Researcher: The surface this nanobody covers is a patch of strands, with neighbouring helices and loops, on a DUF4258 domain-containing protein from Nitrospirota.

The target sequence is: MEIDAIRTSISKGNFFVTDHALTEGFKDGISVADILHVIQTRKIIDQYPDRKWYLIYGHSADTTPVHVVVDFSAGRSVDIVTTYVPQQDQWIKSQIRKKESARQQGLS

The starting nanobody is: EVQLVESGGGVVQPGGSLRLSCVASRITSSLQYMAWYRQTPGNQRDWLATIFSSGFKRYADSVKGRFTVSRDNAKNTVYLQMNSLRPEDTALYYCRDDLRDYWGQGTLVTVSS

Predicted structure:
Amino acid sequence: MEIDAIRTSISKGNFFVTDHALTEGFKDGISVADILHVIQTRKIIDQYPDRKWYLIYGHSADTTPVHVVVDFSAGRSVDIVTTYVPQQDQWIKSQIRKKESARQQGLS
Amino acid sequence: EVQLVESGGGVVQPGGSLRLSCVASRITSSLQYMAWYRQTPGNQRDWLATIFSSGFKRYADSVKGRFTVSRDNAKNTVYLQMNSLRPEDTALYYCRDDLRDYWGQGTLVTVSS
């Protein structure tokens, strides 16, 4: 499923925010509105093709960096399975995993 | 830096069960979501299951109903209970910290009569 099809499903109300994602969002100050805005406007920074998940990076309304993981395996609807504020000790510019950066440099 | 060590692999007959363990060490923050994968020779690693810190779980269709993922947050350990094993489940099984992109070295499961 292309990101445009995911955005269309969101716009039509064909989505669920899982209880896990709601709980994690609450802990990190991420609203449902923030989640939907990130999906609609922002950049896929990783994908898990065999499970049909995207990791999407953006910002909350107050400019905090946000990651959203969407599961589109059901085909007709999209699950938001988790969301969180990316930790600076794990991510470069909230987009590149520090382990992944080392792997790209041939250090893994 | 996180270290992941899988264990519990072995040889089992079809219809048998195994429980795999993945112990994480050198953790600087909580394990948010952990996954199990497997790989057969000449193929890419296949995702099997993910478990989140809350205990929320997702499974690949190929193992749903036969495999159960669980976790013990106090021990930084994730488990894969594999039941009703089939010869096609023969593979090297890996755990992965999906968030940090760290992999274990794998534990071999062989299902043969």
């Amino acid at each position: 499923m292309e990101i445009d099809a995911i955005r269309t499903s969101i716009s039509k109300g064909n989505f669920f925010v899982t209880d896990h994602a709601l709980t994690e969002g609450f802990k990190d100050g991420i609203s449902v509105a923030d989640i939907l805005h990130v999906i609609q406007t922002r950049k896929i920074i990783d994908q898990y093709p065999d499970r049909k998940w995207y990791l999407i990076y953006g910002h909350s309304a107050d400019t905090t960096p946000v990651h959203v993981v969407v599961d589109f395996s059901a085909g007709r609807s999209v699950d938001i399975v988790t969301t969180y504020v990316p930790q600076q000790d794990q991510w470069i510019k909230s987009q590149i995993r520090k382990k992944e950066s080392a792997r790209q440099q041939g250090l893994s | 830096e996180v270290q992941l060590v899988e264990s519990g692999g072995g040889v089992v007959q079809p219809g048998g069960s195994l429980r795999l363990s993945c112990v994480a060490s050198r953790i600087t923050s909580s394990l948010q979501y952990m996954a199990w994968y497997r790989q057969t020779p000449g193929n890419q690693r296949d995702w099997l299951a993910t478990i989140f810190s809350s205990g929320f779980k997702r499974y690949a269709d190929s193992v749903k109903g036969r495999f159960t993922v669980s976790r013990d947050n106090a021990k930084n350990t994730v488990y894969l209970q594999m039941n009703s094993l089939r010869p096609e489940d023969t593979a090297l099984y890996y755990c992965r910290d999906d968030l940090r992109d760290y992999w274990g070295q794998g534990t071999l499961v062989t299902v043969s009569s």

Modeller: Numbering runs sequentially along each chain, without an antibody scheme. Every structure and outcome here is a model's prediction, untested by experiment.

Researcher: What happens with threonine in place of Asp98? This CDR3 aspartate forms a salt bridge with the target's Arg51, rests against Tyr48 and makes a backbone hydrogen bond to Arg97.

Modeller: The mutant is a far poorer predicted binder, with no reliable pose. Neutral threonine cannot keep the salt bridge, which probably anchors the loop. The start remains the working design.

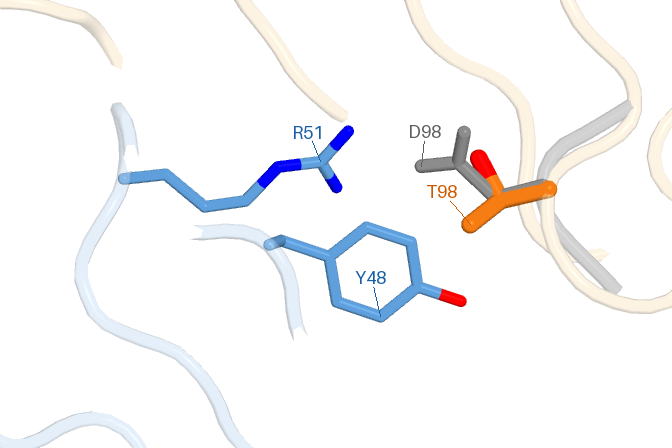
Threonine in place of Asp98, overlaid on the earlier pose near Tyr48 and Arg51, with the old side chain gray, the new one orange and target residues blue. Throughout, dashed lines are the polar contacts of just the one model drawn; only those that persist from model to model count as bonds in the text.

Researcher: What about arginine in place of Gln32 in CDR1, with glutamine in place of Arg100 in CDR3? Gln32 grazes the target's Tyr84, and Arg100 brushes its Gln90, Arg97 and Lys99.

Modeller: The pair is predicted to boost binding and enters the working design. Arg32 bridges to the target's Glu24 and lies against Tyr84, while Gln100 settles against the target's Gln90. Either edit could be responsible.

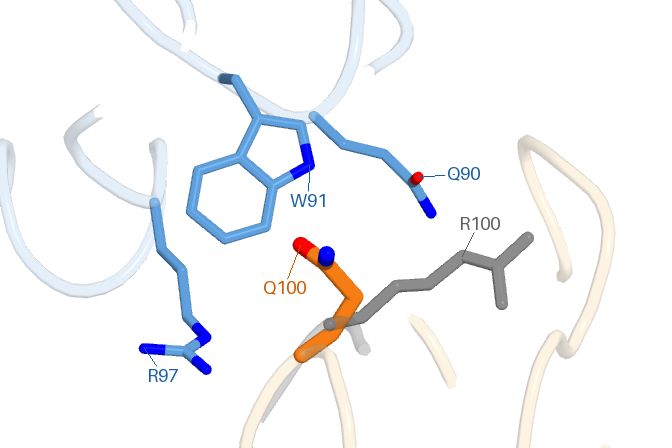
Glutamine in place of Arg100, with the target's Gln90, Trp91 and Arg97.

Researcher: And valine in place of Thr28, with isoleucine in place of Ser54? Thr28 hardly reaches the target's Asp89, while Ser54 in CDR2 sits against its His20 and hydrogen-bonds to it.

Modeller: Predicted binding falls sharply, and no dependable pose emerges. Losing the serine hydroxyl is a plausible cause, though the edits are not separated. Neither is kept.

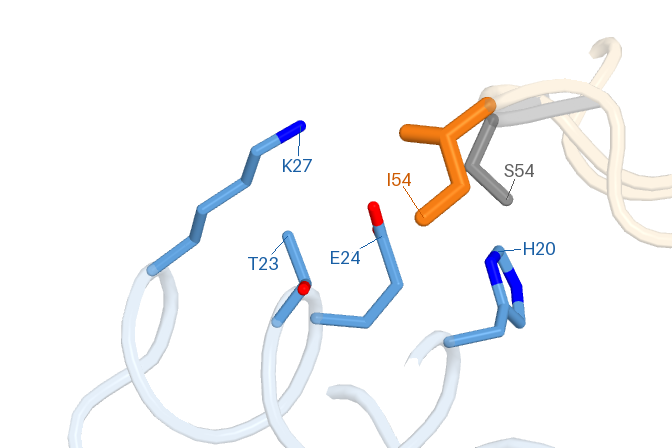
Isoleucine in place of Ser54, with the target's His20, Thr23, Glu24 and Lys27.

Researcher: How about asparagine in place of Ser53, with aspartate in place of Arg96? Ser53 skims the target's His20 and Glu24, and Arg96 lies near its similarly charged Arg51.

Modeller: This is a much poorer predicted binder, with no trustworthy pose, and it is dropped. Relieving repulsion might be expected to help, so the contacts leave this unexplained, and either edit could be at fault.

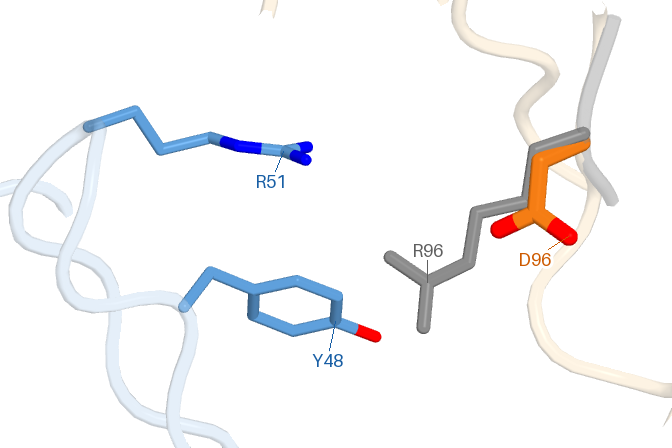
Aspartate in place of Arg96, overlaid on the earlier pose near the target's Tyr48 and Arg51.

Researcher: Tyr102 in CDR3 leans on the target's Lys99. What does arginine in place of Tyr102 do?

Modeller: It is predicted to diminish binding, so tyrosine stays. Arg102 gains a salt bridge to the target's Glu100, but the binder's Asp101 loses its backbone hydrogen bond to Lys99. The new bridge apparently cannot replace that bond and the ring's packing.

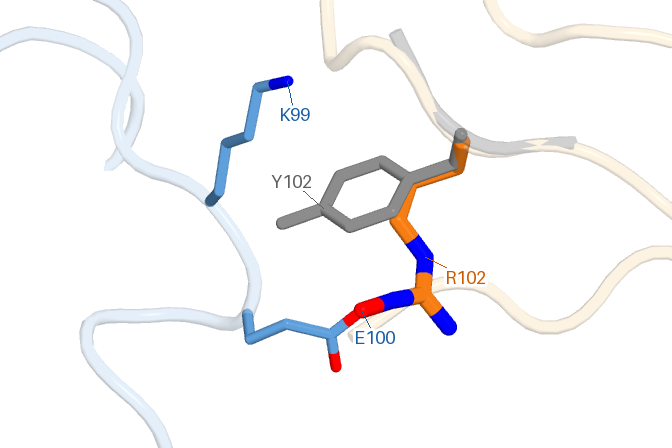
Arginine in place of Tyr102, with the target's Lys99 and Glu100.

Researcher: And phenylalanine in place of Tyr33? This CDR1 tyrosine hydrogen-bonds to the target's Tyr48 and presses against Trp53.

Modeller: That gives a better predicted binder, now the working design. Phe33 gives up the hydrogen bond, keeps Trp53 and adds the target's Val69. This greasy spot seems to prefer a side chain without a hydroxyl.

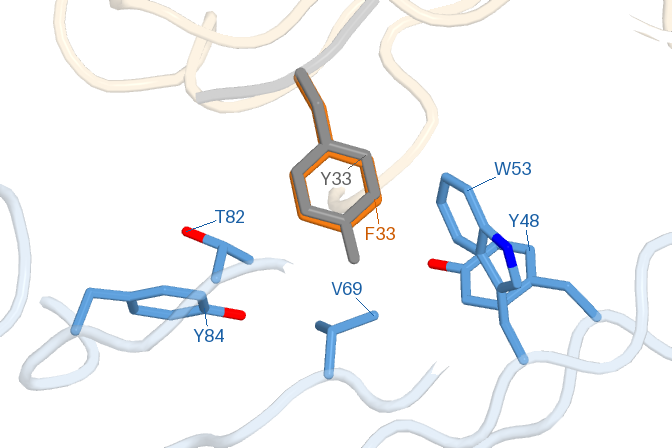
Phenylalanine in place of Tyr33, with the target's Tyr48, Trp53, Val69, Thr82 and Tyr84.

Researcher: What about serine in place of Asp98? The aspartate still pairs with the target's Arg51, and its backbone now bonds to Tyr48.

Modeller: The edit is predicted to diminish binding greatly and is discarded. No convincing pose forms. Serine, like threonine, is small and polar, which suggests that the missing feature is the negative charge.

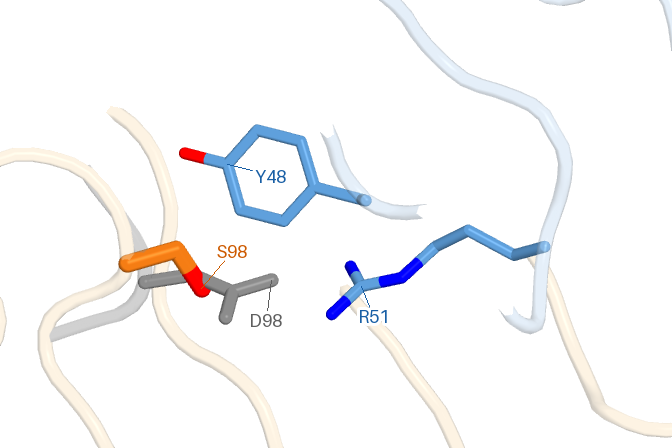
Serine in place of Asp98, overlaid on the earlier pose near the target's Tyr48 and Arg51.

Researcher: Phe56 in CDR2 covers the target's Thr18, His20 and Val81. How does aspartate in place of Phe56 fare?

Modeller: It is a far poorer predicted binder, so phenylalanine remains. Asp56 touches only His20, and the pose shifts, pulling the binder's Arg32 off the target's Tyr84 and its Leu99 off Trp91. A short, charged side chain probably cannot cover this partly hydrophobic patch.

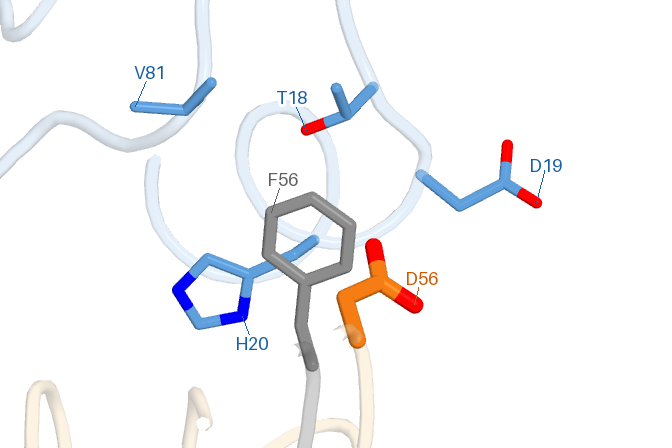
Aspartate in place of Phe56, with the target's Thr18, Asp19, His20 and Val81.

Researcher: And proline in place of Ser54, the hydrogen-bond partner of the target's His20?

Modeller: Predicted binding weakens, and the edit is set aside. Pro54 makes no lasting target contact, and the binder's Thr50 loses its hydrogen bond to the target's Arg51. Proline lacks a hydroxyl and may also distort CDR2.

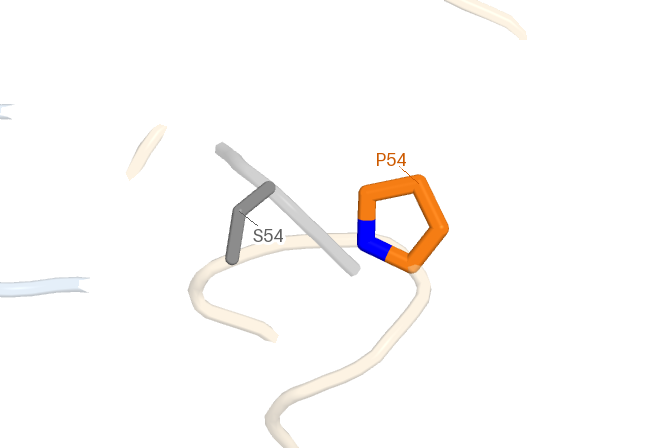
Proline in place of Ser54, with the old binder overlaid on the new pose and no target residue close enough to draw.

Researcher: What about histidine in place of Ser54, at that same His20 contact?

Modeller: This mutant is a poorer predicted binder too, so serine stays. His54 hydrogen-bonds to the target's Glu24 and Lys27 but leaves His20. A small side chain able to bond with His20 seems to fit best.

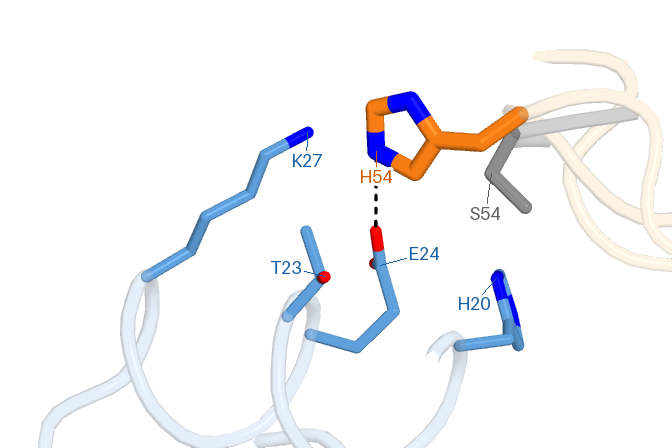
Histidine in place of Ser54, with the target's His20, Thr23, Glu24 and Lys27.

Researcher: Phe33 rests on the target's Trp53 and Val69. What does methionine in place of Phe33 do?

Modeller: It is predicted to boost binding and is carried forward. Met33 keeps only Trp53, while the binder's Ser29 gains a hydrogen bond to the target's Gln90. A flexible hydrophobic chain may let CDR1 settle more comfortably.

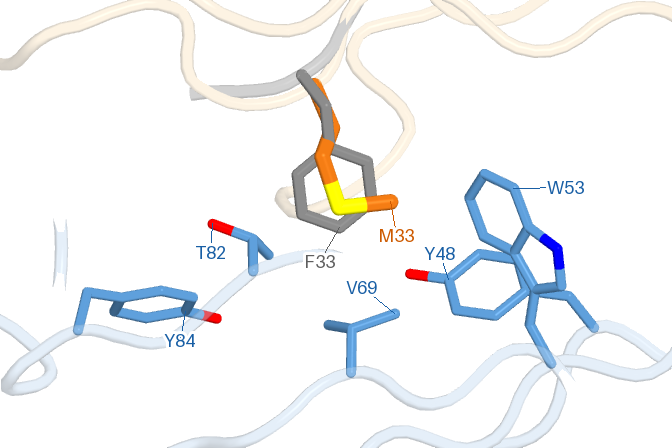
Methionine in place of Phe33, with the target's Tyr48, Trp53, Val69, Thr82 and Tyr84.

Researcher: And asparagine in place of Phe56, whose ring spans the target's Thr18, His20 and Val81?

Modeller: The result is a poorer predicted binder and is not kept. Asn56 holds only His20, and the binder's Thr50 again loses its bond to Arg51. The drop is milder than with aspartate, suggesting that losing the ring hurts and adding negative charge hurts further.

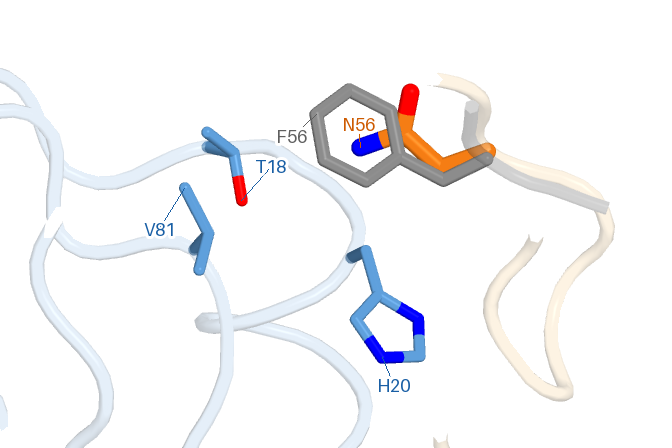
Asparagine in place of Phe56, with the target's Thr18, His20 and Val81.

Researcher: Ser29 in CDR1 hydrogen-bonds to the target's Gln90. What about asparagine in place of Ser29?

Modeller: Predicted binding is essentially unchanged, and the working design retains serine. Asn29 preserves the bond and also nestles against Gln90, so either small polar residue seems adequate.

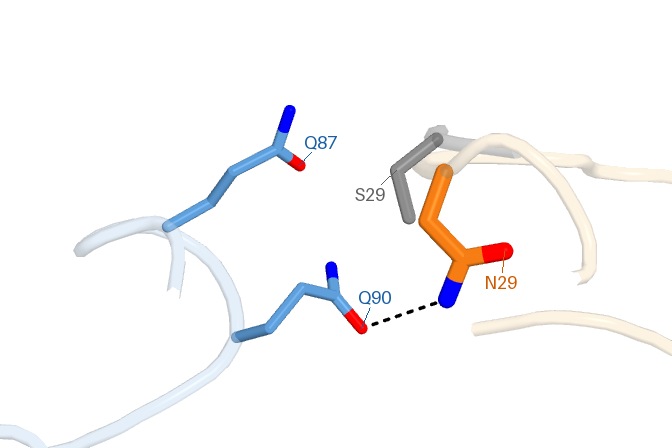
Asparagine in place of Ser29, with the target's Gln87 and Gln90.

Researcher: How about alanine in place of Lys57, a CDR2 residue with no persistent target contact?

Modeller: The mutant is a better predicted binder and becomes the working design. Ala57 makes no persistent contact either, so the contacts do not explain the gain.

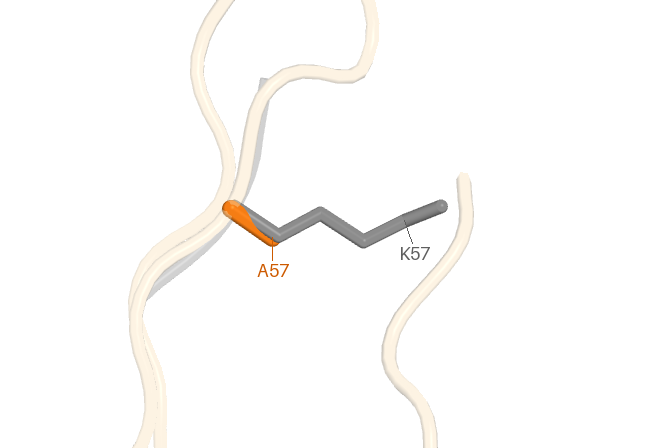
Alanine in place of Lys57, with no target residue close enough to draw.

Researcher: And isoleucine in place of Ser54, with aspartate in place of Arg58? Ser54 bonds to the target's His20, while Arg58 in CDR2 lies on its Trp53 and bridges to Asp71 and Asp79.

Modeller: Together they are predicted to diminish binding severely, and both are dropped. Ile54 touches His20 without bonding, Asp58 faces the like charge of Asp71, and the binder's Phe56 slips off Thr18 and Val81. Losing both salt bridges is probably costly, but the isoleucine may share the blame.

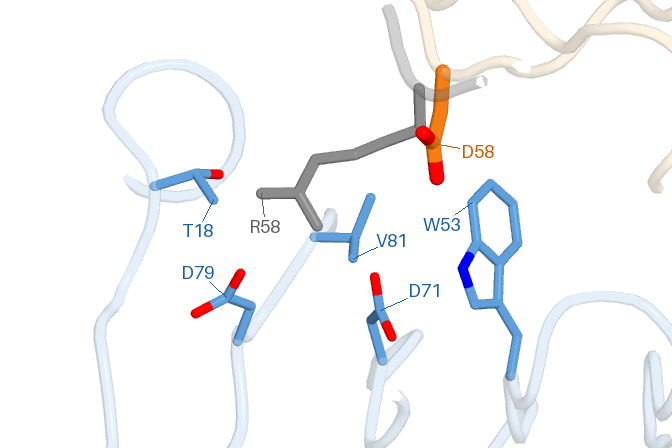
Aspartate in place of Arg58, with the target's Thr18, Trp53, Asp71, Asp79 and Val81.

Researcher: The binder's Gln100 now sits against the target's Gln90 and Trp91. What happens with arginine in place of Gln100?

Modeller: This reversal makes a poorer predicted binder, so glutamine stays. Both Arg100 and the binder's Leu99 lose the target's Trp91, although CDR1 gains hydrogen bonds. Glutamine thus appears to help in its own right, perhaps by letting CDR3 lie against that tryptophan.

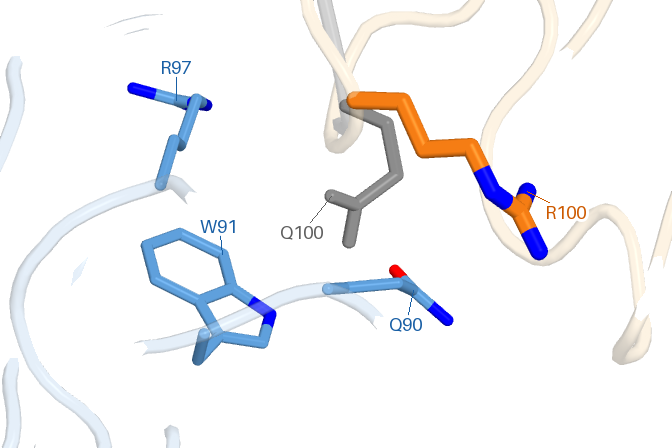
Arginine in place of Gln100, with the target's Gln90, Trp91 and Arg97.

Researcher: And isoleucine in place of Thr50? This CDR2 threonine hydrogen-bonds to the target's Arg51 and touches Trp53.

Modeller: Predicted binding drops steeply, and threonine is retained. Ile50 still meets Trp53 but cannot bond to Arg51. The hydroxyl probably matters, and the extra bulk may also fit badly.

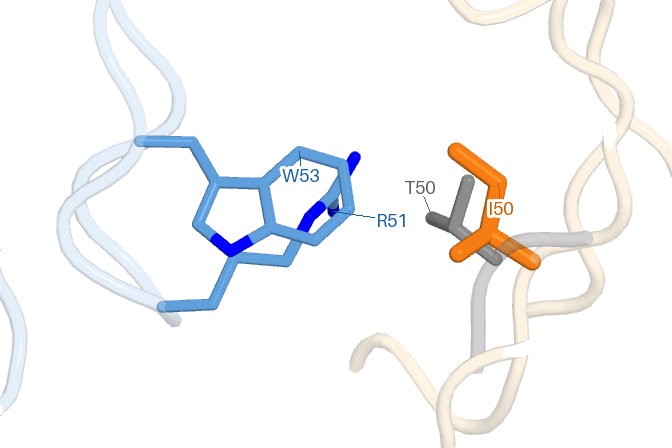
Isoleucine in place of Thr50, with the target's Arg51 and Trp53.

Researcher: Which design is best overall?

Modeller: The one carrying Arg32, Met33, Ala57 and Gln100 is a far better predicted binder than the start, with a confidently modelled interface.

Its sequence is: EVQLVESGGGVVQPGGSLRLSCVASRITSSLRMMAWYRQTPGNQRDWLATIFSSGFARYADSVKGRFTVSRDNAKNTVYLQMNSLRPEDTALYYCRDDLQDYWGQGTLVTVSS

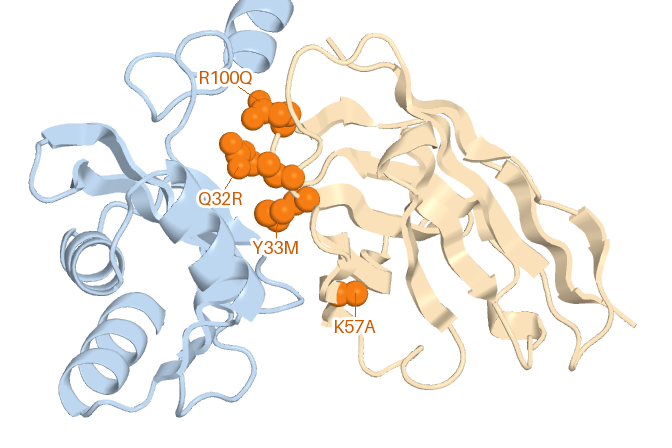
The whole final complex, with the target pale blue, the binder pale orange and side chains that differ from the start as orange spheres.

Researcher: What does this target want from a binder?

Modeller: The predictions favor meeting the target's Arg51 with a negative charge at binder position 98 and a small hydroxyl side chain at 50. Its Trp53 suits a nonpolar residue at 33, with methionine the best of those tried. The patch around its His20 favors serine at 54 and an aromatic ring at 56, beside Phe52.

Binder arginines at 32 and 58 complement the target's acidic residues, though neither is assessed alone. In CDR3, the predictions favor glutamine at 100 against the target's Trp91 and tyrosine at 102 against its Lys99. Alanine is preferred to lysine at binder position 57, for unclear reasons.

They argue against neutralizing the binder's Asp98, putting small polar residues at 56, replacing the hydroxyls at 50 and 54, or placing arginine at 100 or 102. A new hydrogen bond or salt bridge need not repay the contacts it displaces.